The binder covers a face of its target built mostly from strands, with loops along the edge, where nonpolar side chains lie among charged and polar ones. The target is an EF-Tu/EF1A C-terminal domain-containing protein from a Flavobacteriales bacterium, and the binder is an antibody Fv, numbered sequentially along each chain. All structures and binding changes here come from computation, not measurement.

Target: MSTSSEIFAQIAFLSTKNGGRSVPFGQGFSPKLVFDSSPCEYFTIFNLSDSDTLFPGDQIKLQLQIKGNPGIHLHKGASFILLEGQRTIGSGTIMDILSEQ

Starting design, our first baseline: VH: DVQLQESGPSLVKPSQTLSLTCSVTGDSITSLDNSWIRKFPGNRLEYMGYVFIDGSTHYNPSLKSRISITRDTSKNQYYLDLNSVTTEDTATYYCANDLMEYWGQGTLVTVSA VL: DIVLTQSPATLSVTPGNSVSLSCRASQSVSINLHWYQQKSHESPRLLIKFASQSLSGIPSRFSGSGSGTDFTLSINSVETEDFGMYFCQQDYLNRITFGGGTKLEIK

Predicted complex (target, then binder):
């Protein structure tokens, strides 16, 4: 069973100097998300086109999907971090919830 | 409901700094993105910038050298400073928040010698 | 910058008729396109968010469609209160811009 939610979030990616990613990222970027309120990890899908490229240190707003069921942790104003493996590569805040499953 | 009210001078001389206040009621400015937008004569809207929940800022690149947006969370207010104004900065200035869903009434600022 | 081109600049309509307003982006903005109404001496009012999502308190005669570069705001059976300016706005990847607007006026 696949459960997902689509959110609009503001995200600040850590610069490479501050321990973030060392290379740009684009379509297919799929970090894990952890809400500040829970230790659970969720897979994500970022809504980027083929021609979009994001860089360490960027501050952006975009849609992304969160896979799984976060329950009460999924709300407008919720804070989270983004992980690649065990490395924190960014943080963000939910600005709007576009859909929930 | 969130309500916003702009305040500040209606007349500013060229080369001065335009300073405006947005007073917010109904929610904390630390729960919302807090934007400034202006409308020029002729109905052209321009996004100016915002201060985010965490206090970080984002500015329209065309204004980045002249604009500063700050806030005072204890007063639930945020501010616009636009440096070195010219007559082309004459506009109605709006504050808005929550992804520009809630807007103030707007305040006309005229830049004139 | 992402340029939003709205057409027509002015649209004259008899109340009761239906209209469509166009917003075209210079590059894809996905579904990150929002529509505002602004009547004389009022603040902008959000009508439609994310291309097609309705908002509470907005009459159902307003609807939005499109994705990518080509977006439409439709008004079924225009009412006299609908006359005014209409703006599209996009926020794709935090590059916030507005269209030039369409004036909806009585024919």
């Amino acid at each position: 069973m696949s459960t997902s939610s689509e959110i609009f979030a503001q995200i600040a990616f850590l610069s490479t100097k501050n321990g973030g990613r060392s290379v740009p990222f684009g379509q297919g970027f799929s970090p894990k998300l952890v809400f500040d309120s829970s230790p659970c990890e969720y897979f994500t899908i970022f809504n980027l086109s083929d021609s979009d490229t994001l860089f360490p240190g960027d501050q952006i707003k975009l849609q992304l999907q969160i896979k799984g069921n976060p329950g009460i942790h999924l709300h407008k104003g919720a804070s989270f971090i983004l992980l690649e493996g065990q490395r924190t590569i960014g943080s963000g805040t939910i600005m709007d919830i576009l859909s929930e499953q | 409901d969130v309500q916003l009210q702009e305040s500040g001078p209606s007349l500013v001389k060229p080369s001065q700094t335009l300073s405006l206040t947005c007073s917010v009621t109904g929610d904390s400015i630390t729960s919302l993105d807090n934007s400034w937008i202006r409308k020029f004569p002729g109905n052209r809207l321009e996004y100016m910038g915002y201060v985010f929940i965490d206090g970080s800022t984002h500015y329209n690149p065309s204004l980045k050298s002249r604009i500063s947006i700050t806030r005072d969370t204890s007063k639930n207010q945020y501010y616009l400073d636009l440096n070195s104004v010219t007559t082309e900065d004459t506009a109605t200035y709006y504050c808005a928040n929550d992804l520009m869903e809630y807007w103030g009434q707007g305040t006309l600022v005229t830049v004139s010698a | 910058d992402i340029v939003l081109t709205q057409s027509p600049a002015t649209l004259s309509v008899t109340p009761g008729n239906s209209v469509s307003l166009s917003c075209r982006a210079s590059q894809s903005v996905s579904i990150n396109l929002h529509w505002y109404q602004q009547k004389s001496h009022e603040s902008p009012r959000l009508l439609i968010k994310f291309a097609s999502q309705s908002l509470s308190g907005i009459p159902s005669r307003f609807s939005g469609s499109g994705s990518g570069t080509d977006f439409t705001l439709s008004i079924n059976s225009v009412e006299t209160e609908d006359f005014g300016m209409y703006f599209c706005q996009q926020d794709y990847l935090n590059r916030i811009t507005f269209g030039g607007g369409t004036k909806l006026e009585i024919k």

Does light-chain Q53->N + D91->Y strengthen or weaken the complex?

Result: It is predicted to weaken it greatly. Q53, in CDR-L2, grazes target L98, and D91, in CDR-L3, rests against target F8. The variant has no reliable placement, so its contacts are unknown. Tyrosine may crowd the site, but either replacement could be responsible.

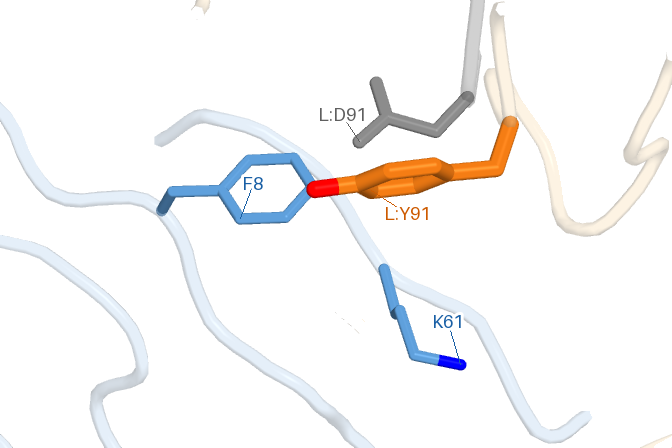
Light-chain D91->Y near target F8 and K61, with the old side chain gray, the new one orange and target residues blue. In every panel, a dashed line is a polar contact in that particular model; the text counts only contacts that most of the models share.

What would you predict for target engagement after light-chain Y92->K?

Result: Probably much weaker engagement. This CDR-L3 tyrosine lies against target D52 and hydrogen-bonds to it. Lysine might seem a natural partner for aspartate, yet no convincing complex emerges, suggesting that charge cannot substitute for the ring and its hydroxyl.

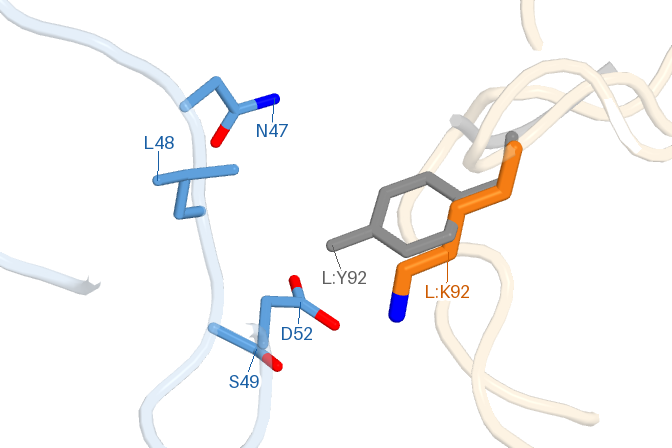
Light-chain Y92->K, laid onto the earlier design's pose, near target N47, L48, S49 and D52.

Does the heavy-chain L99->V variant hold onto the target as well as before?

Result: No, its predicted hold is far poorer. L99, in CDR-H3, touches target F8 and M95, and the variant cannot be placed with confidence. Valine is also nonpolar, but is probably too short to fill that space.

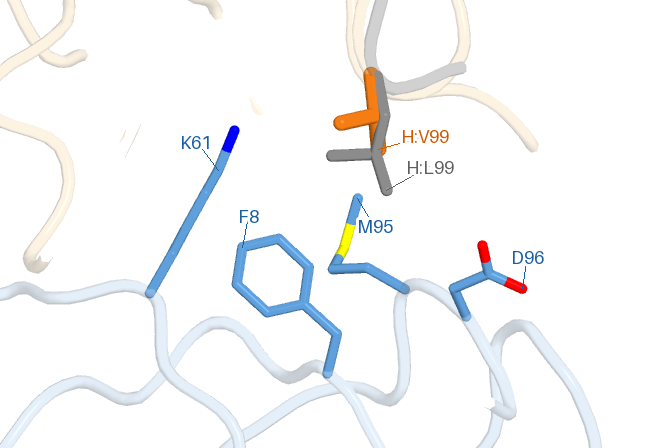
Heavy-chain L99->V, laid onto the earlier design's pose, near target F8, K61, M95 and D96.

Is the complex stronger or weaker with heavy-chain D33->E + light-chain I31->Q?

Result: Stronger, by prediction, and this design becomes the baseline. In CDR-H1, E33 keeps aspartate's salt bridge to target K61 but loses its contact with M95. In CDR-L1, I31 brushes target Q63 and L98, whereas Q31 brushes only Q63. These contacts do not explain the gain.

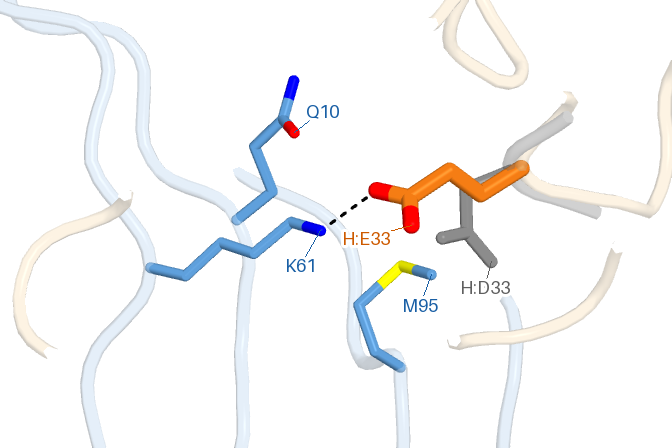
Heavy-chain D33->E near target Q10, K61 and M95.

What happens to engagement with heavy-chain D98->E + light-chain S30->N?

Result: Probably stronger engagement, so both replacements join the baseline. In CDR-H3, E98 preserves the salt bridge to target K76. In CDR-L1, serine's hydrogen bond to target N47 persists with asparagine, whose amide also reaches the N47 backbone and S49. Heavy-chain L32 settles against target K76, G77 and M95. The added contacts plausibly help, though neither replacement is tested alone.

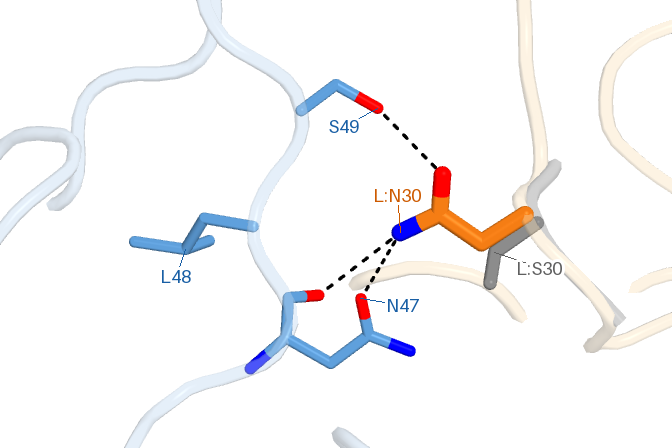
Light-chain S30->N near target N47, L48 and S49.

Does the binder keep its grip after heavy-chain F52->R?

Result: No, the modelled grip is much weaker. This CDR-H2 phenylalanine covers target Q10, T93 and M95. Arginine still touches Q10 and hydrogen-bonds to Q59, but leaves T93 and M95, while heavy-chain Y50 loses its packing with Q10. A new polar bond apparently cannot repay the loss of a broad nonpolar surface.

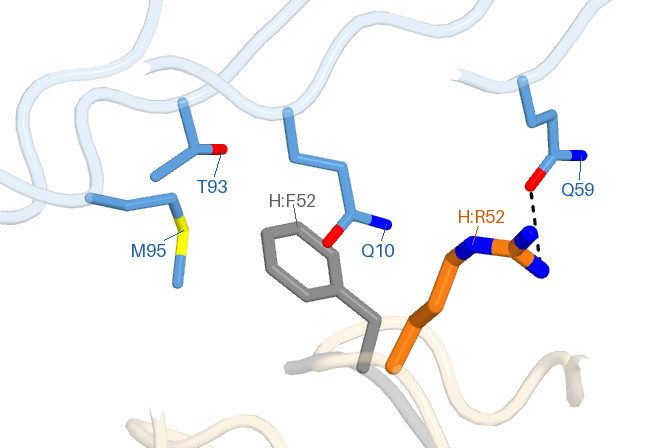
Heavy-chain F52->R near target Q10, Q59, T93 and M95.

Does heavy-chain I53->F + light-chain D91->E strengthen or weaken the complex?

Result: Neither, by prediction, and the baseline stays. In CDR-H2, I53 has no stable partner, while F53 reaches target T93. E91 keeps aspartate's contact with target F8 and adds a salt bridge to K61. Extra contacts need not improve a design.

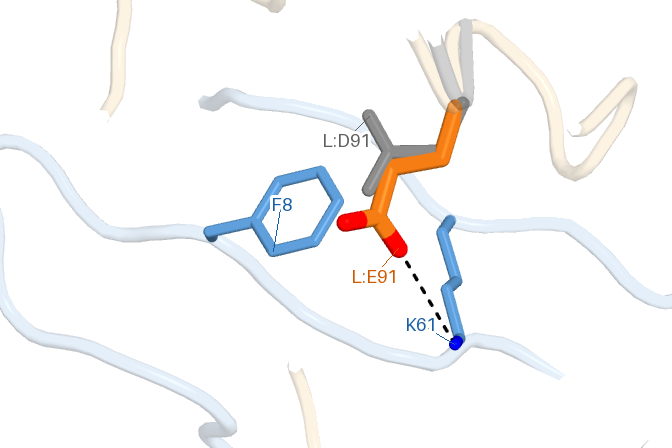
Light-chain D91->E near target F8 and K61.

How should engagement respond to heavy-chain L32->I + light-chain N94->T?

Result: Probably much weaker engagement. L32, in CDR-H1, meets target K76, G77 and M95, while N94, in CDR-L3, lies against target I60 and K61. The variant finds no dependable position. Both new side chains branch close to the backbone, which may spoil the fit at either site.

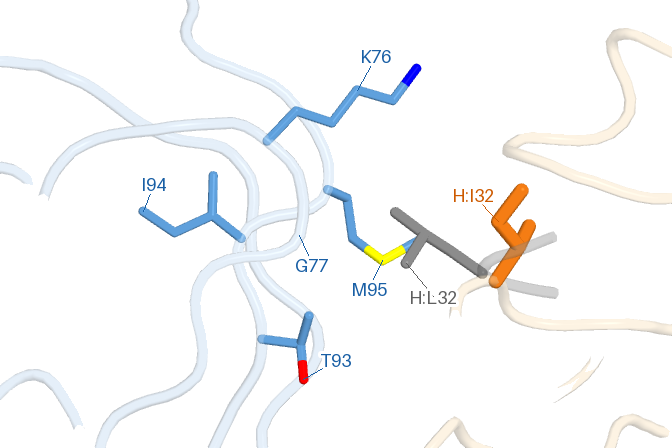
Heavy-chain L32->I near target K76, G77, T93, I94 and M95.

Does the heavy-chain Y50->V + light-chain Q53->A variant hold on as well as the baseline?

Result: No, it is expected to hold on far less well. Y50, in CDR-H2, hydrogen-bonds to target Q10 and leans against Q10 and K61, while Q53 skims target L98. The variant's placement is uncertain. Losing the ring and hydroxyl seems the likelier cause, but Q53 may matter too.

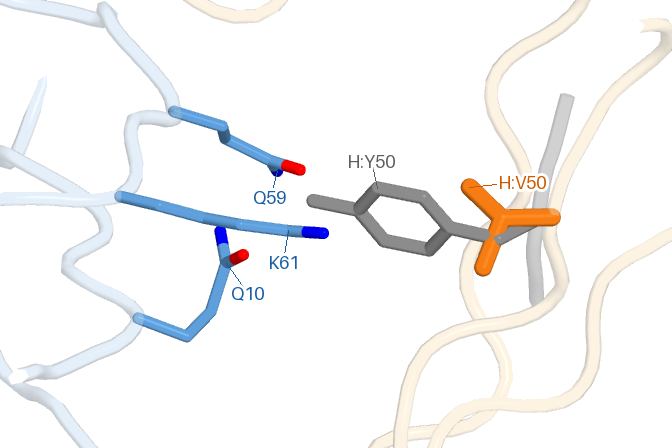
Heavy-chain Y50->V near target Q10, Q59 and K61.

Will heavy-chain T57->L + light-chain F50->W strengthen the complex or weaken it?

Result: The prediction is a much weaker complex. T57, in CDR-H2, only grazes target Q59, whereas F50, in CDR-L2, nestles against target F8, D96 and L98. No trustworthy arrangement emerges. Tryptophan may be too bulky here, although the leucine cannot be ruled out.

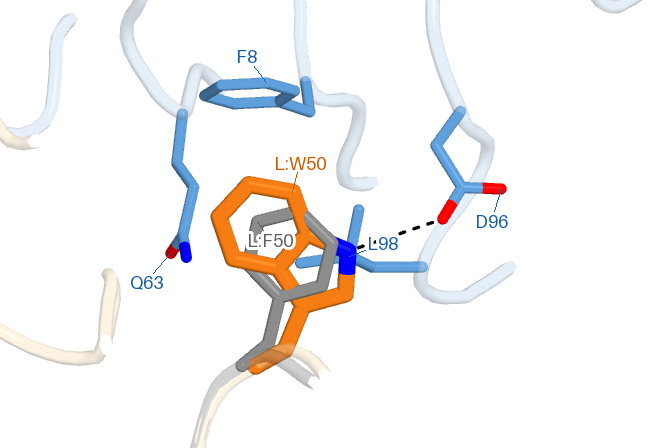
Light-chain F50->W near target F8, Q63, D96 and L98.

What do you expect light-chain N32->I to do to engagement?

Result: Probably stronger engagement, and this design becomes the baseline. The CDR-L1 residue trades a hydrogen bond to target Q63 for nonpolar contact with F8. Target K61 exchanges its salt bridge with heavy-chain E33 for one with light-chain D91, and gains hydrogen bonds from light-chain N94. Light-chain N30 and Y92 lose their bonds to target S49. The single replacement earns the credit, perhaps both by covering F8 and by rearranging the partners of K61.

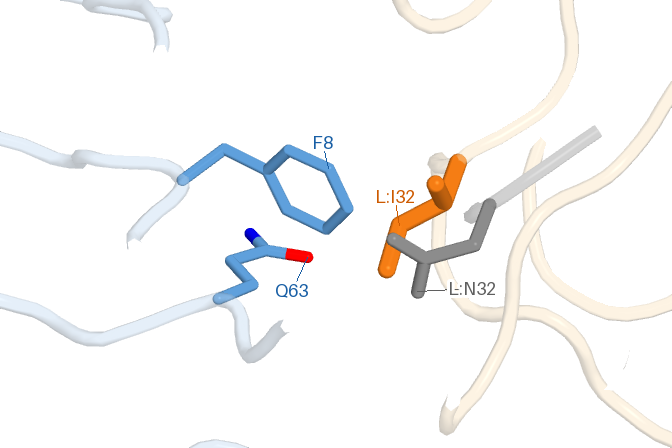
Light-chain N32->I near target F8 and Q63.

Is the target held as firmly after light-chain K49->W?

Result: No, the computed hold is far weaker. This framework lysine forms a salt bridge with target D96, which tryptophan scarcely reaches. Neighboring light-chain F50 also loses D96. The bridge from heavy-chain E33 to target K61 returns, but apparently cannot make up for the lost charge pair.

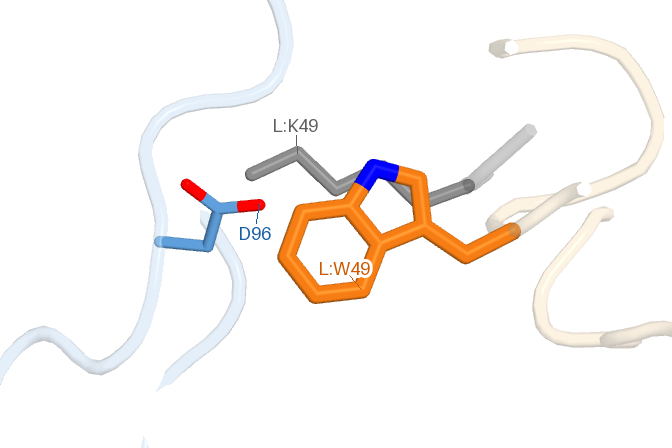
Light-chain K49->W near target D96.

Does heavy-chain L99->F + light-chain L93->H make the complex stronger or weaker?

Result: Weaker, by prediction. L99 now touches target F8, K61 and M95, but phenylalanine keeps only M95. In CDR-L3, H93 retains leucine's contacts with target D52, I60 and L62, though it is more polar. Either replacement may contribute, but the earlier valine result also suggests that heavy-chain position 99 needs leucine's shape.

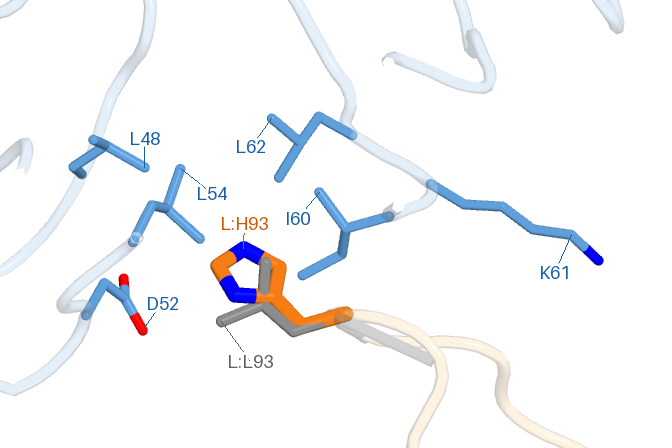
Light-chain L93->H near target L48, D52, L54, I60, K61 and L62.

What is your forecast for engagement with heavy-chain Y50->D + light-chain Y92->N?

Result: Probably much weaker engagement. Y50 gives up its packing and hydrogen bond with target Q10, and Y92 gives up the same with target D52. Both smaller replacements merely brush target K61. Their effects cannot be separated, but the outcome agrees with the earlier losses involving each tyrosine.

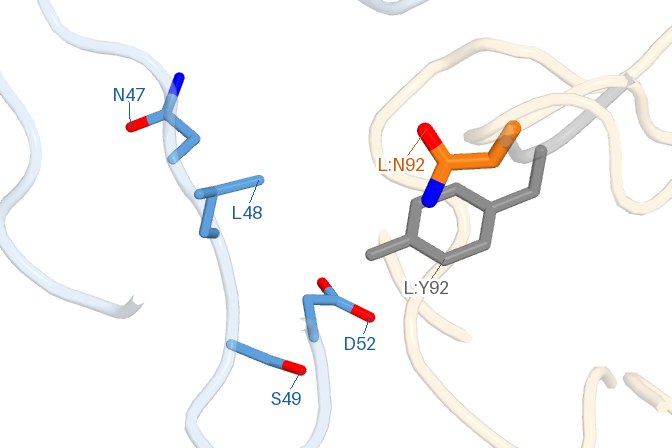
Light-chain Y92->N near target N47, L48, S49 and D52.

Does the heavy-chain L32->I + F52->V variant still hold on as well as before?

Result: No, its predicted hold is much poorer. I32 keeps none of leucine's steady contacts with target K76, G77 and M95. V52 loses target T93 and M95 and hardly reaches Q10, which also loses its hydrogen bond from heavy-chain Y50. Uncovering this patch from both sides probably explains the drop.

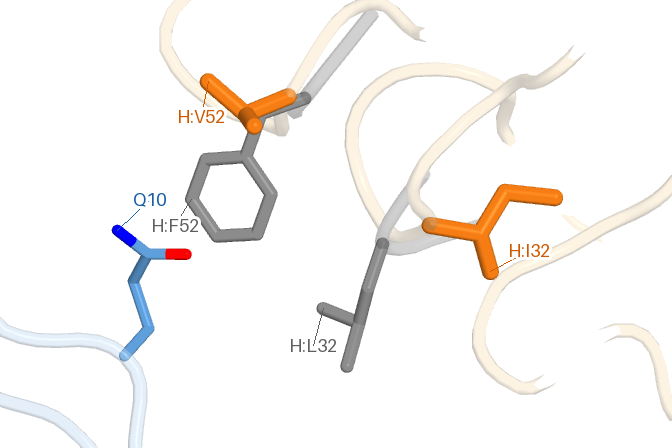
Heavy-chain L32->I + F52->V near target Q10, with the old binder laid onto the new pose.

The best design carries heavy-chain D33->E + D98->E and light-chain S30->N + I31->Q + N32->I. It is predicted to bind far better than the start, with a confidently modelled interface.

Final design: VH: DVQLQESGPSLVKPSQTLSLTCSVTGDSITSLENSWIRKFPGNRLEYMGYVFIDGSTHYNPSLKSRISITRDTSKNQYYLDLNSVTTEDTATYYCANELMEYWGQGTLVTVSA VL: DIVLTQSPATLSVTPGNSVSLSCRASQSVNQILHWYQQKSHESPRLLIKFASQSLSGIPSRFSGSGSGTDFTLSINSVETEDFGMYFCQQDYLNRITFGGGTKLEIK

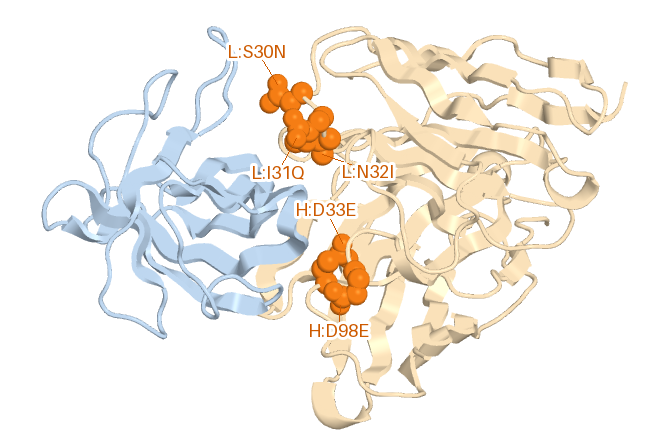
The whole final complex, with the target pale blue, the binder pale orange and side chains that differ from the start as orange spheres.

So what does this target want? The predictions favor closely fitted nonpolar cover over target F8 and M95. Light-chain I32 and F50 meet F8, heavy-chain L32 and F52 meet M95, and heavy-chain L99 spans both.

Around that core, they favor tyrosines that both pack and hydrogen-bond: heavy-chain Y50 at target Q10 and light-chain Y92 at target D52. Charges are best matched, with light-chain K49 facing target D96 and an acid at light-chain position 91 facing target K61. Light-chain amides complete the interface, with N30 at target N47, Q31 at Q63, Q53 at the backbone of I97 and L98, and N94 at K61.

The predictions discourage shortening heavy-chain L99, removing the charge of light-chain K49, or trading heavy-chain F52 or light-chain Y92 for a basic residue. Paired replacements also caution, less conclusively, against shrinking the interface aromatics, enlarging light-chain F50 or heavy-chain L99, and swapping heavy-chain L32 for isoleucine.